The starting design is an 81-residue helical minibinder that lays its first and second helices across the β-strands of its target, a ribosomal subunit interface protein from Bacteroidota.

Target sequence: MKVNIQSVGFTAQSRLLEFVEQKVGKLQKFEDRIEGAEVYLKLESGQEERKVAEIKLLVSGEDLFASKQANSFEEATDGATEALRRQLLKRKGKLND

Starting design: MTKEEFYDKLEDIMDLIFKEIMKEAKNLPFKDISEVASAFREEIQNAAYGDAKLRDEAIAFLKTNRKSIKESLKKKALALQ

Predicted structure:
Amino acid sequence: MKVNIQSVGFTAQSRLLEFVEQKVGKLQKFEDRIEGAEVYLKLESGQEERKVAEIKLLVSGEDLFASKQANSFEEATDGATEALRRQLLKRKGKLND
Amino acid sequence: MTKEEFYDKLEDIMDLIFKEIMKEAKNLPFKDISEVASAFREEIQNAAYGDAKLRDEAIAFLKTNRKSIKESLKKKALALQ
């Protein structure tokens, strides 16, 4: 799966990019028709520096999207990929216990 | 509502709006949708600053006007092209 990662307002370290690629890439375990992913890592303005991960999955016929805000990009990525995992399972008609 | 509750609810509503824009306007670049959504989210957060009742009102406004907000953001994203 091809993962395109862009950082907005900062330069992402390679360790962060590798983490994001690995986490997003694991979603292919739940859906083999994923063509790729677009990821935006963003610092949002304010007194508190808030870190956002926005992830779009390119799935044939219908793109999926999730975003999360957290204290770190790693945590935001984890939350967004978990949300996408739930959407992938729901789309296939599988029920969560 | 507390700030934490507000951020959670705002995130949920904005995700729904984002998903609907992507489904309705497949020709809009993800980058442009992301840009206008971020600007709007910051506006809402600023409007709700410092007061729990303002945060309640902001969420109620978003729920009541979700369709109109969606169309406005879609139009703004189109204007970026």

From the binder's first helix, F18 and M22 rest on target F65, while E11 and D15 hold the strand running through target S67, K68 and Q69. From the second, F30 lies across target Y40 and its neighbours, and S34, S38 and R41 make polar contacts around target K42, E44 and E54. All structures and effects on binding described here come from computation, with none measured by experiment. Each candidate carries substitutions in the binder and is compared with the baseline, the best design so far.

The first candidate combines F18Q and R41Y. F18 rests on target F65, and R41 forms salt bridges with target E44 and E54. Predicted binding is weaker, and no reliable pose emerges. Losing an aromatic contact or a well-placed positive charge could each account for this.

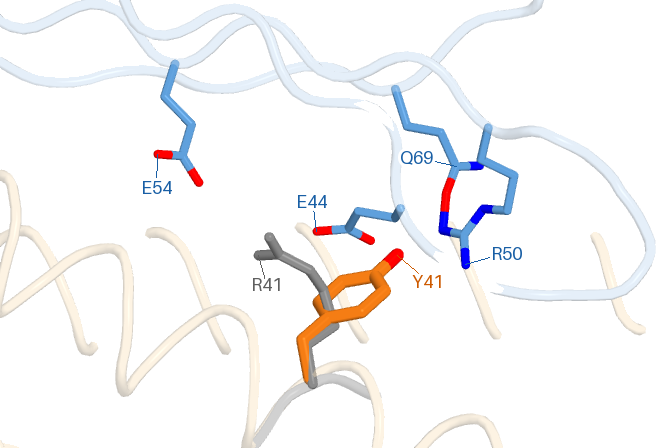
R41Y near target E44 and E54, overlaid on the baseline pose, with the old side chain gray, the new one orange and target residues blue. The close-ups each come from a single predicted structure, whose polar contacts are dashed; the text follows the consensus of the predictions, so the two can differ.

Y7E, K23E and F30V come next. Y7 lies against target R50, K23 pairs with target E62, and F30 spans target E38, Y40, E54, K56 and F65. The modelled interaction gets weaker, and the binder's placement becomes uncertain. Valine probably covers less of that broad patch, while a glutamate at 23 would face a like charge.

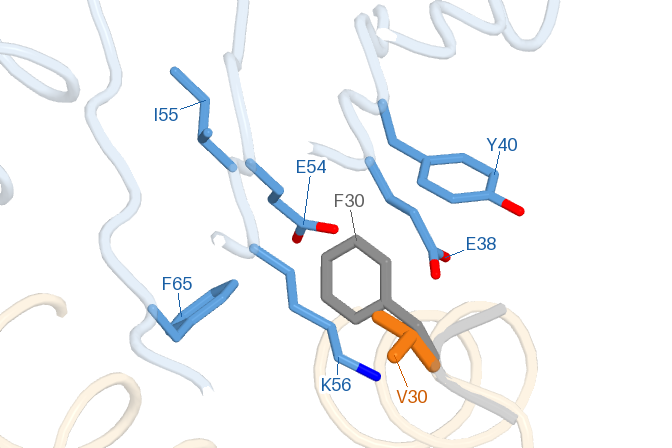
F30V, overlaid on the baseline pose, among target Y40, K56 and F65.

F18Y and M22I alter neighbours on target F65, with M22 also touching target K56. This candidate is a better predicted binder and becomes the baseline. Y18 keeps the ring contact and adds a hydrogen bond to target E54, and I22 retains methionine's partners. The added bond or the more rigid isoleucine may be responsible.

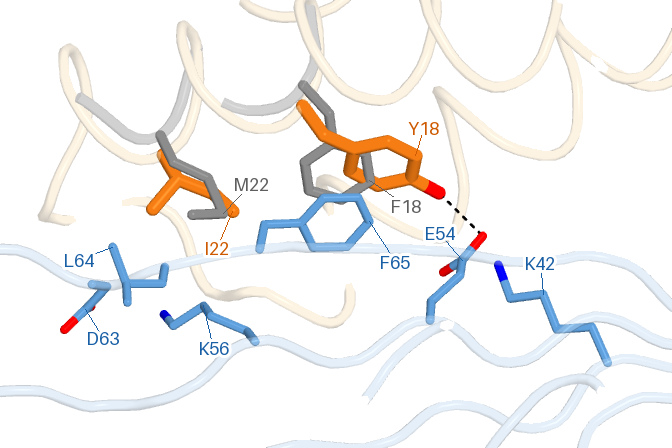
F18Y and M22I beside target E54, K56 and F65.

The next candidate carries K23A, F30Q and K31L. K23 now has no stable partner, F30 covers its patch, and K31 leans on target Y40. Predicted binding is much weaker, with no dependable pose. A flexible, polar glutamine seems a poor replacement for the phenyl ring, though the other substitutions may contribute.

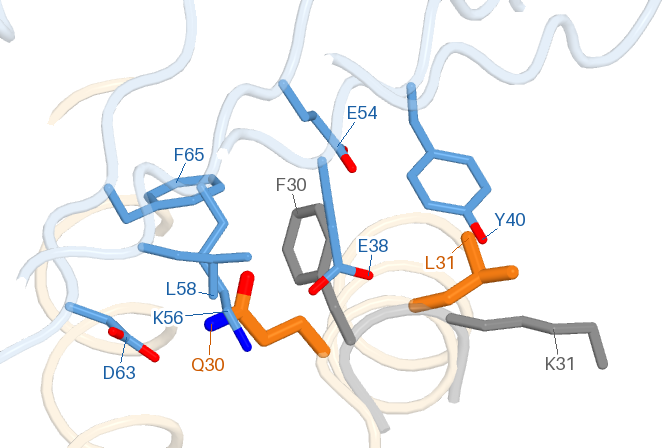
F30Q and K31L near target Y40, K56 and F65, overlaid on the baseline pose.

D15H is paired with E42R. D15 touches target F65 and hydrogen-bonds to both the side chain and backbone of target S67, whereas binder E42 sits near the like charge of target E44. The predicted effect is strongly negative. R42 gains a salt bridge to target E44, but H15 lies on target F65 and A66 without bonding to S67. The lost hydrogen bonds plausibly outweigh the new charge pair.

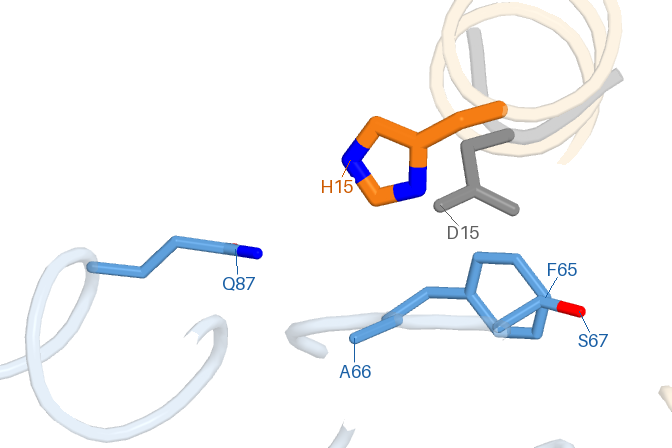
D15H beside target F65, A66 and S67.

Y7L, E11L and S34D all replace hydrogen-bonding residues. Y7 bonds to target E48 and touches R50, E11 engages target K68 and the backbone of Q69, and S34 bonds to target K42 and E54. The result is a far poorer predicted binder that cannot be placed with confidence. Leucine side chains cannot make these bonds, and aspartate would probably repel target E54.

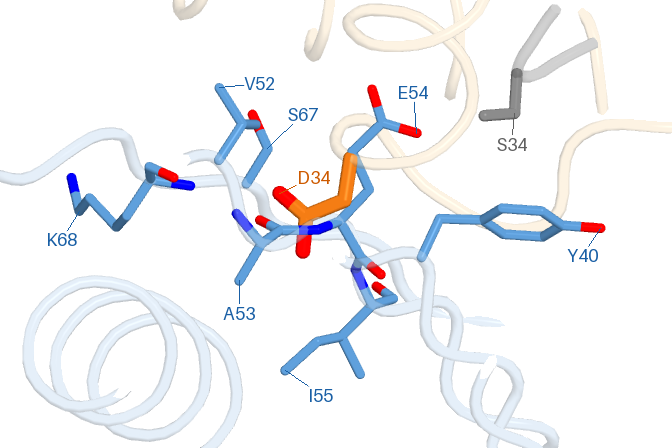
S34D near target Y40 and E54, overlaid on the baseline pose.

Another candidate takes Y7Q, E11K and F30M, at residues that contact target E48 and R50, K68 and Q69, and the Y40 patch, respectively. The modelled interaction gets much weaker, and the pose is unreliable. Likely causes include setting a lysine against target K68 and removing the aromatic rings.

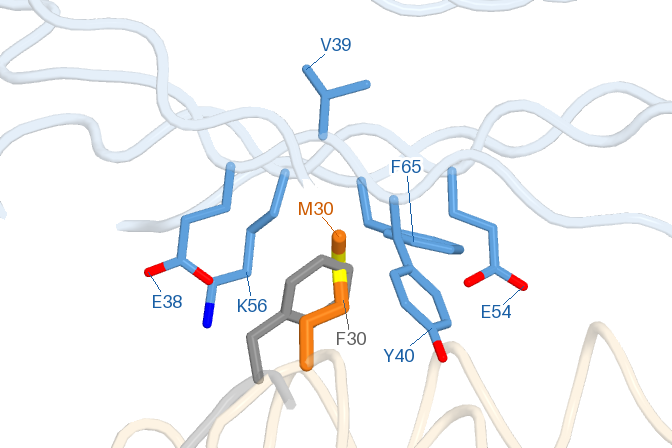
F30M among target Y40, K56 and F65.

E35Q and S38A both lie by target K42, which E35 only grazes and S38 hydrogen-bonds. Predicted binding is weaker. Q35 stays marginal, and A38 touches the lysine without bonding to it. The missing hydroxyl may matter, as may the loss of a negative charge near that lysine.

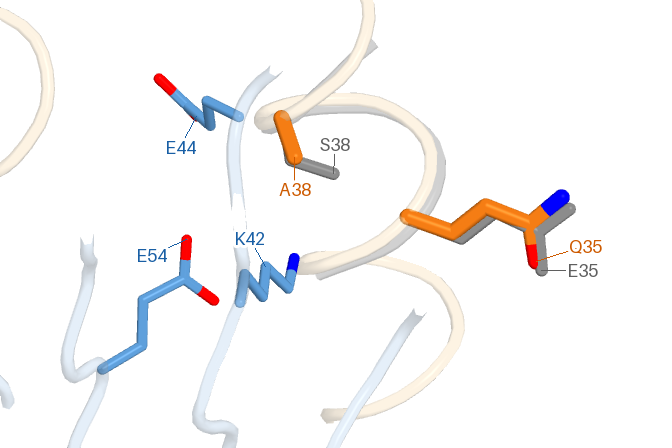
S38A and E35Q near target K42, E44 and E54.

S38T, R41N and Y49F follow. S38 bonds to target K42, R41 bridges target E44 and E54, and Y49, in a loop, rests on target Q47 and E48. The predicted effect is large and negative, and no clear pose forms. Asparagine lacks arginine's reach and charge, which offers one explanation.

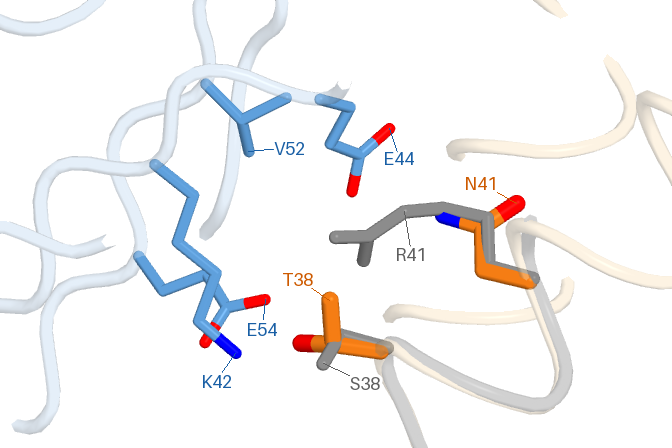
S38T and R41N near target K42, E44 and E54, overlaid on the baseline pose.

K19Q is tested alone, replacing a lysine that lies on target F65. It yields a poorer predicted binder. Q19 hydrogen-bonds to the backbone of F65, and binder S38 gains a bond to target E54, but these apparently fail to repay the lysine's packing or charge in this setting.

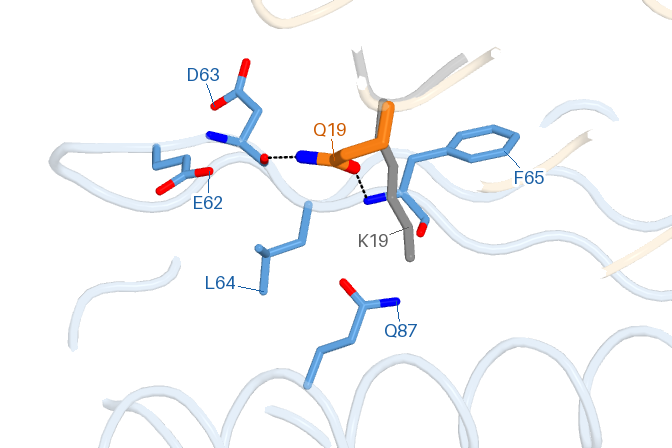
K19Q beside target D63, L64 and F65.

K3D changes a residue that just brushes target E48. Predicted binding is much stronger, and this candidate becomes the baseline. The contacts do not explain it: D3 sits near the like charge of target E48, and binder Y49 loses its contact with that residue. Aspartate near a helix's amino terminus often stabilizes the helix, so the benefit might be indirect.

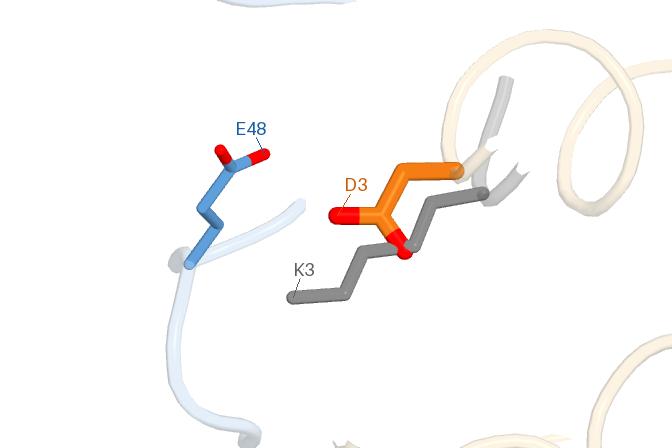
K3D near target E48.

D15S, K19L and I22S run along one face of the first helix. All the old residues touch target F65, with D15 also bonded to target S67 and I22 against target K56. The modelled interaction gets far weaker. S15 loses the bonds to S67, L19 only skims target D63, and S22 has no lasting partner. Binder E11 also rearranges, giving up its salt bridge to target K68. Thinner coverage around F65 is a likely cause.

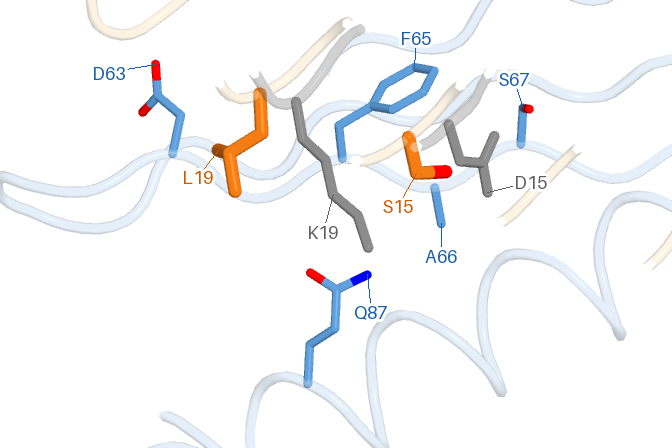
D15S and K19L near target D63, F65 and S67.

E35K, R41Q and Q45E redistribute charge on the second helix. E35 is at the fringe of target K42, R41 pairs with target E44 and E54, and Q45 lightly touches target E44 and R50. This is a much poorer predicted binder, without a trustworthy pose. The salt bridges cannot survive, and the new charges may repel target K42 and E44.

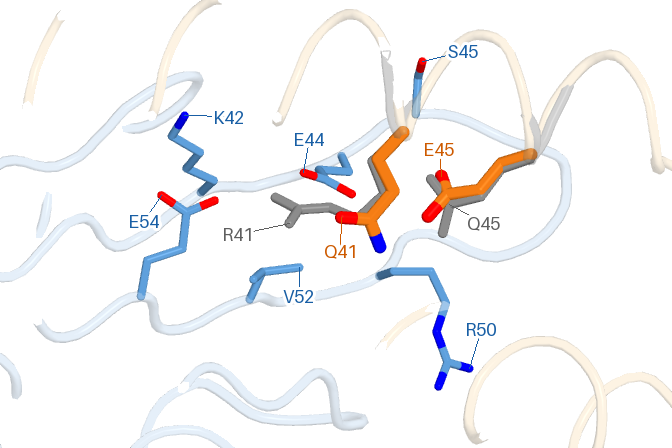
R41Q and Q45E near target E44, R50 and E54, overlaid on the baseline pose.

D15T and K19Q together replace the aspartate bonded to target S67 and the lysine on target F65. The predicted effect is negative. Q19 touches F65 and bonds to its backbone, while T15 touches the same residue but makes no bond to S67, which may be the larger cost.

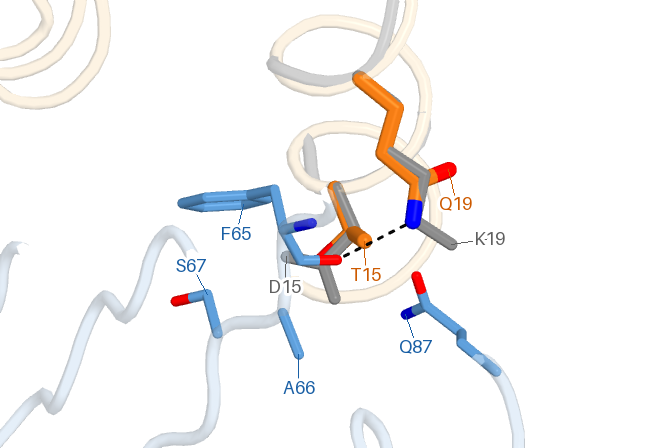
D15T and K19Q beside target F65, A66 and S67.

Y18F removes only a hydroxyl, the one bonded to target E54, from the ring resting on target F65. Predicted binding is far weaker, and the pose becomes doubtful. With D15 and K19 present, that bond appears important for positioning the helix.

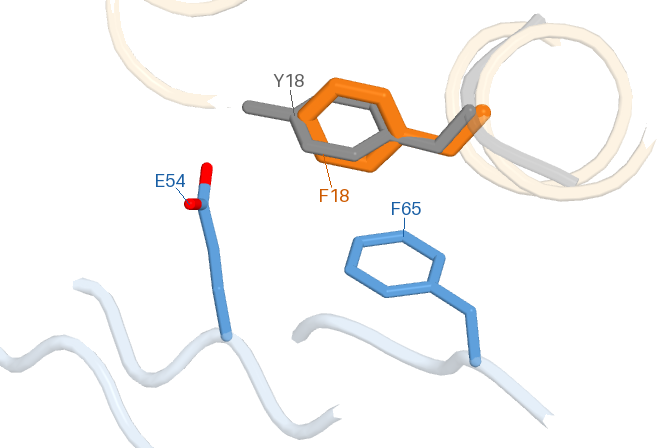
Y18F beside target E54 and F65.

E11S, K19L and F30Y affect the contacts with target K68 and Q69, with F65, and with the Y40 patch, respectively. The modelled interaction gets much weaker, with no settled placement. Serine is probably too short to replace glutamate, and the tyrosine hydroxyl may not fit the patch.

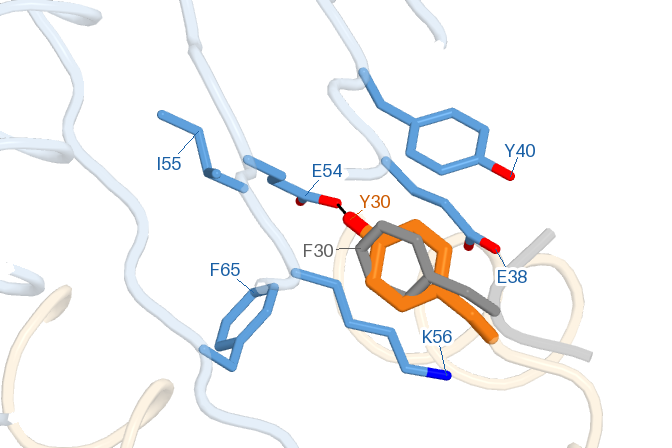
F30Y among target Y40, E54, K56 and F65.

D8L, F30Y and K31R make up another candidate. D8 is barely in reach of target Q69, while F30 and K31 both lie on target Y40. The predicted effect is heavily negative, and the pose is again uncertain. F30Y is shared with the previous candidate, which casts suspicion on it without isolating it.

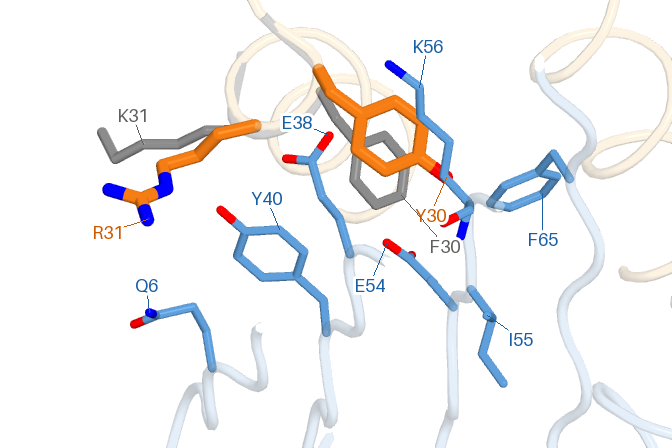
F30Y and K31R near target E38, Y40 and K56, overlaid on the baseline pose.

D15T, Y18F and K19Q are then combined. The old residues all touch target F65, with D15 bonded to target S67 and Y18 to target E54. Predicted binding is stronger, and this becomes the baseline, although Y18F alone and the other two as a pair were each unfavorable. T15 now lies on target A66 and bonds to the backbone of S67. F18 stays on target F65, and Q19 touches target L64 and bonds to the backbones of D63 and F65. Binder E4 gains a salt bridge to target R50, while E11 trades its salt bridge for hydrogen bonds to target S67 and Q69. Release from E54 may let the helix shift so that T15 and Q19 can both engage the strand's backbone.

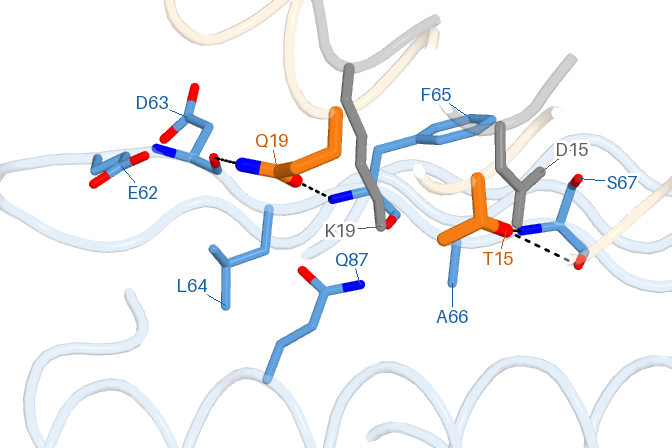
D15T and K19Q along target D63, L64, F65, A66 and S67.

This is the best design overall. It differs from the start by K3D, D15T, K19Q and M22I, has a confidently modelled interface, and is a far better predicted binder.

Final design: MTDEEFYDKLEDIMTLIFQEIIKEAKNLPFKDISEVASAFREEIQNAAYGDAKLRDEAIAFLKTNRKSIKESLKKKALALQ

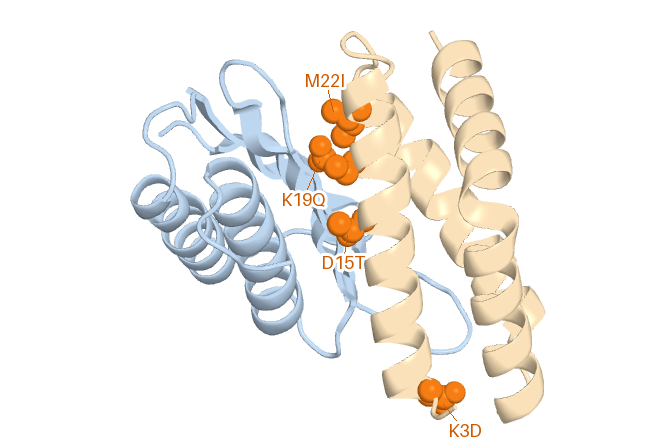
The final complex, with the target pale blue, the binder pale orange and side chains that differ from the start as orange spheres.

Against this target, the predictions favor nonpolar cover for target F65 and Y40, supplied by an aromatic ring at binder position 18, isoleucine at 22 and phenylalanine at 30. They favor hydrogen bonds along the strand from target D63 to Q69, from glutamate at binder position 11 and a matched set at 15, 18 and 19. Threonine, phenylalanine and glutamine do best there, aspartate, tyrosine and lysine also work together, and the mixtures tried on that baseline fare worse. Around target K42, E44 and E54, the preferred pattern is small hydroxyl side chains at binder positions 34 and 38 with arginine at 41. Tyrosine at binder position 7 is retained by target E48 and R50, and aspartate beats lysine at 3 for reasons the contacts leave open.

The predictions discourage replacing binder Y7, E11, F30 or R41, though each was only changed alongside other residues. They also argue against shrinking position 22, giving up the hydrogen bond from position 15 to target S67, or assuming that one added salt bridge or hydrogen bond will improve the whole interface.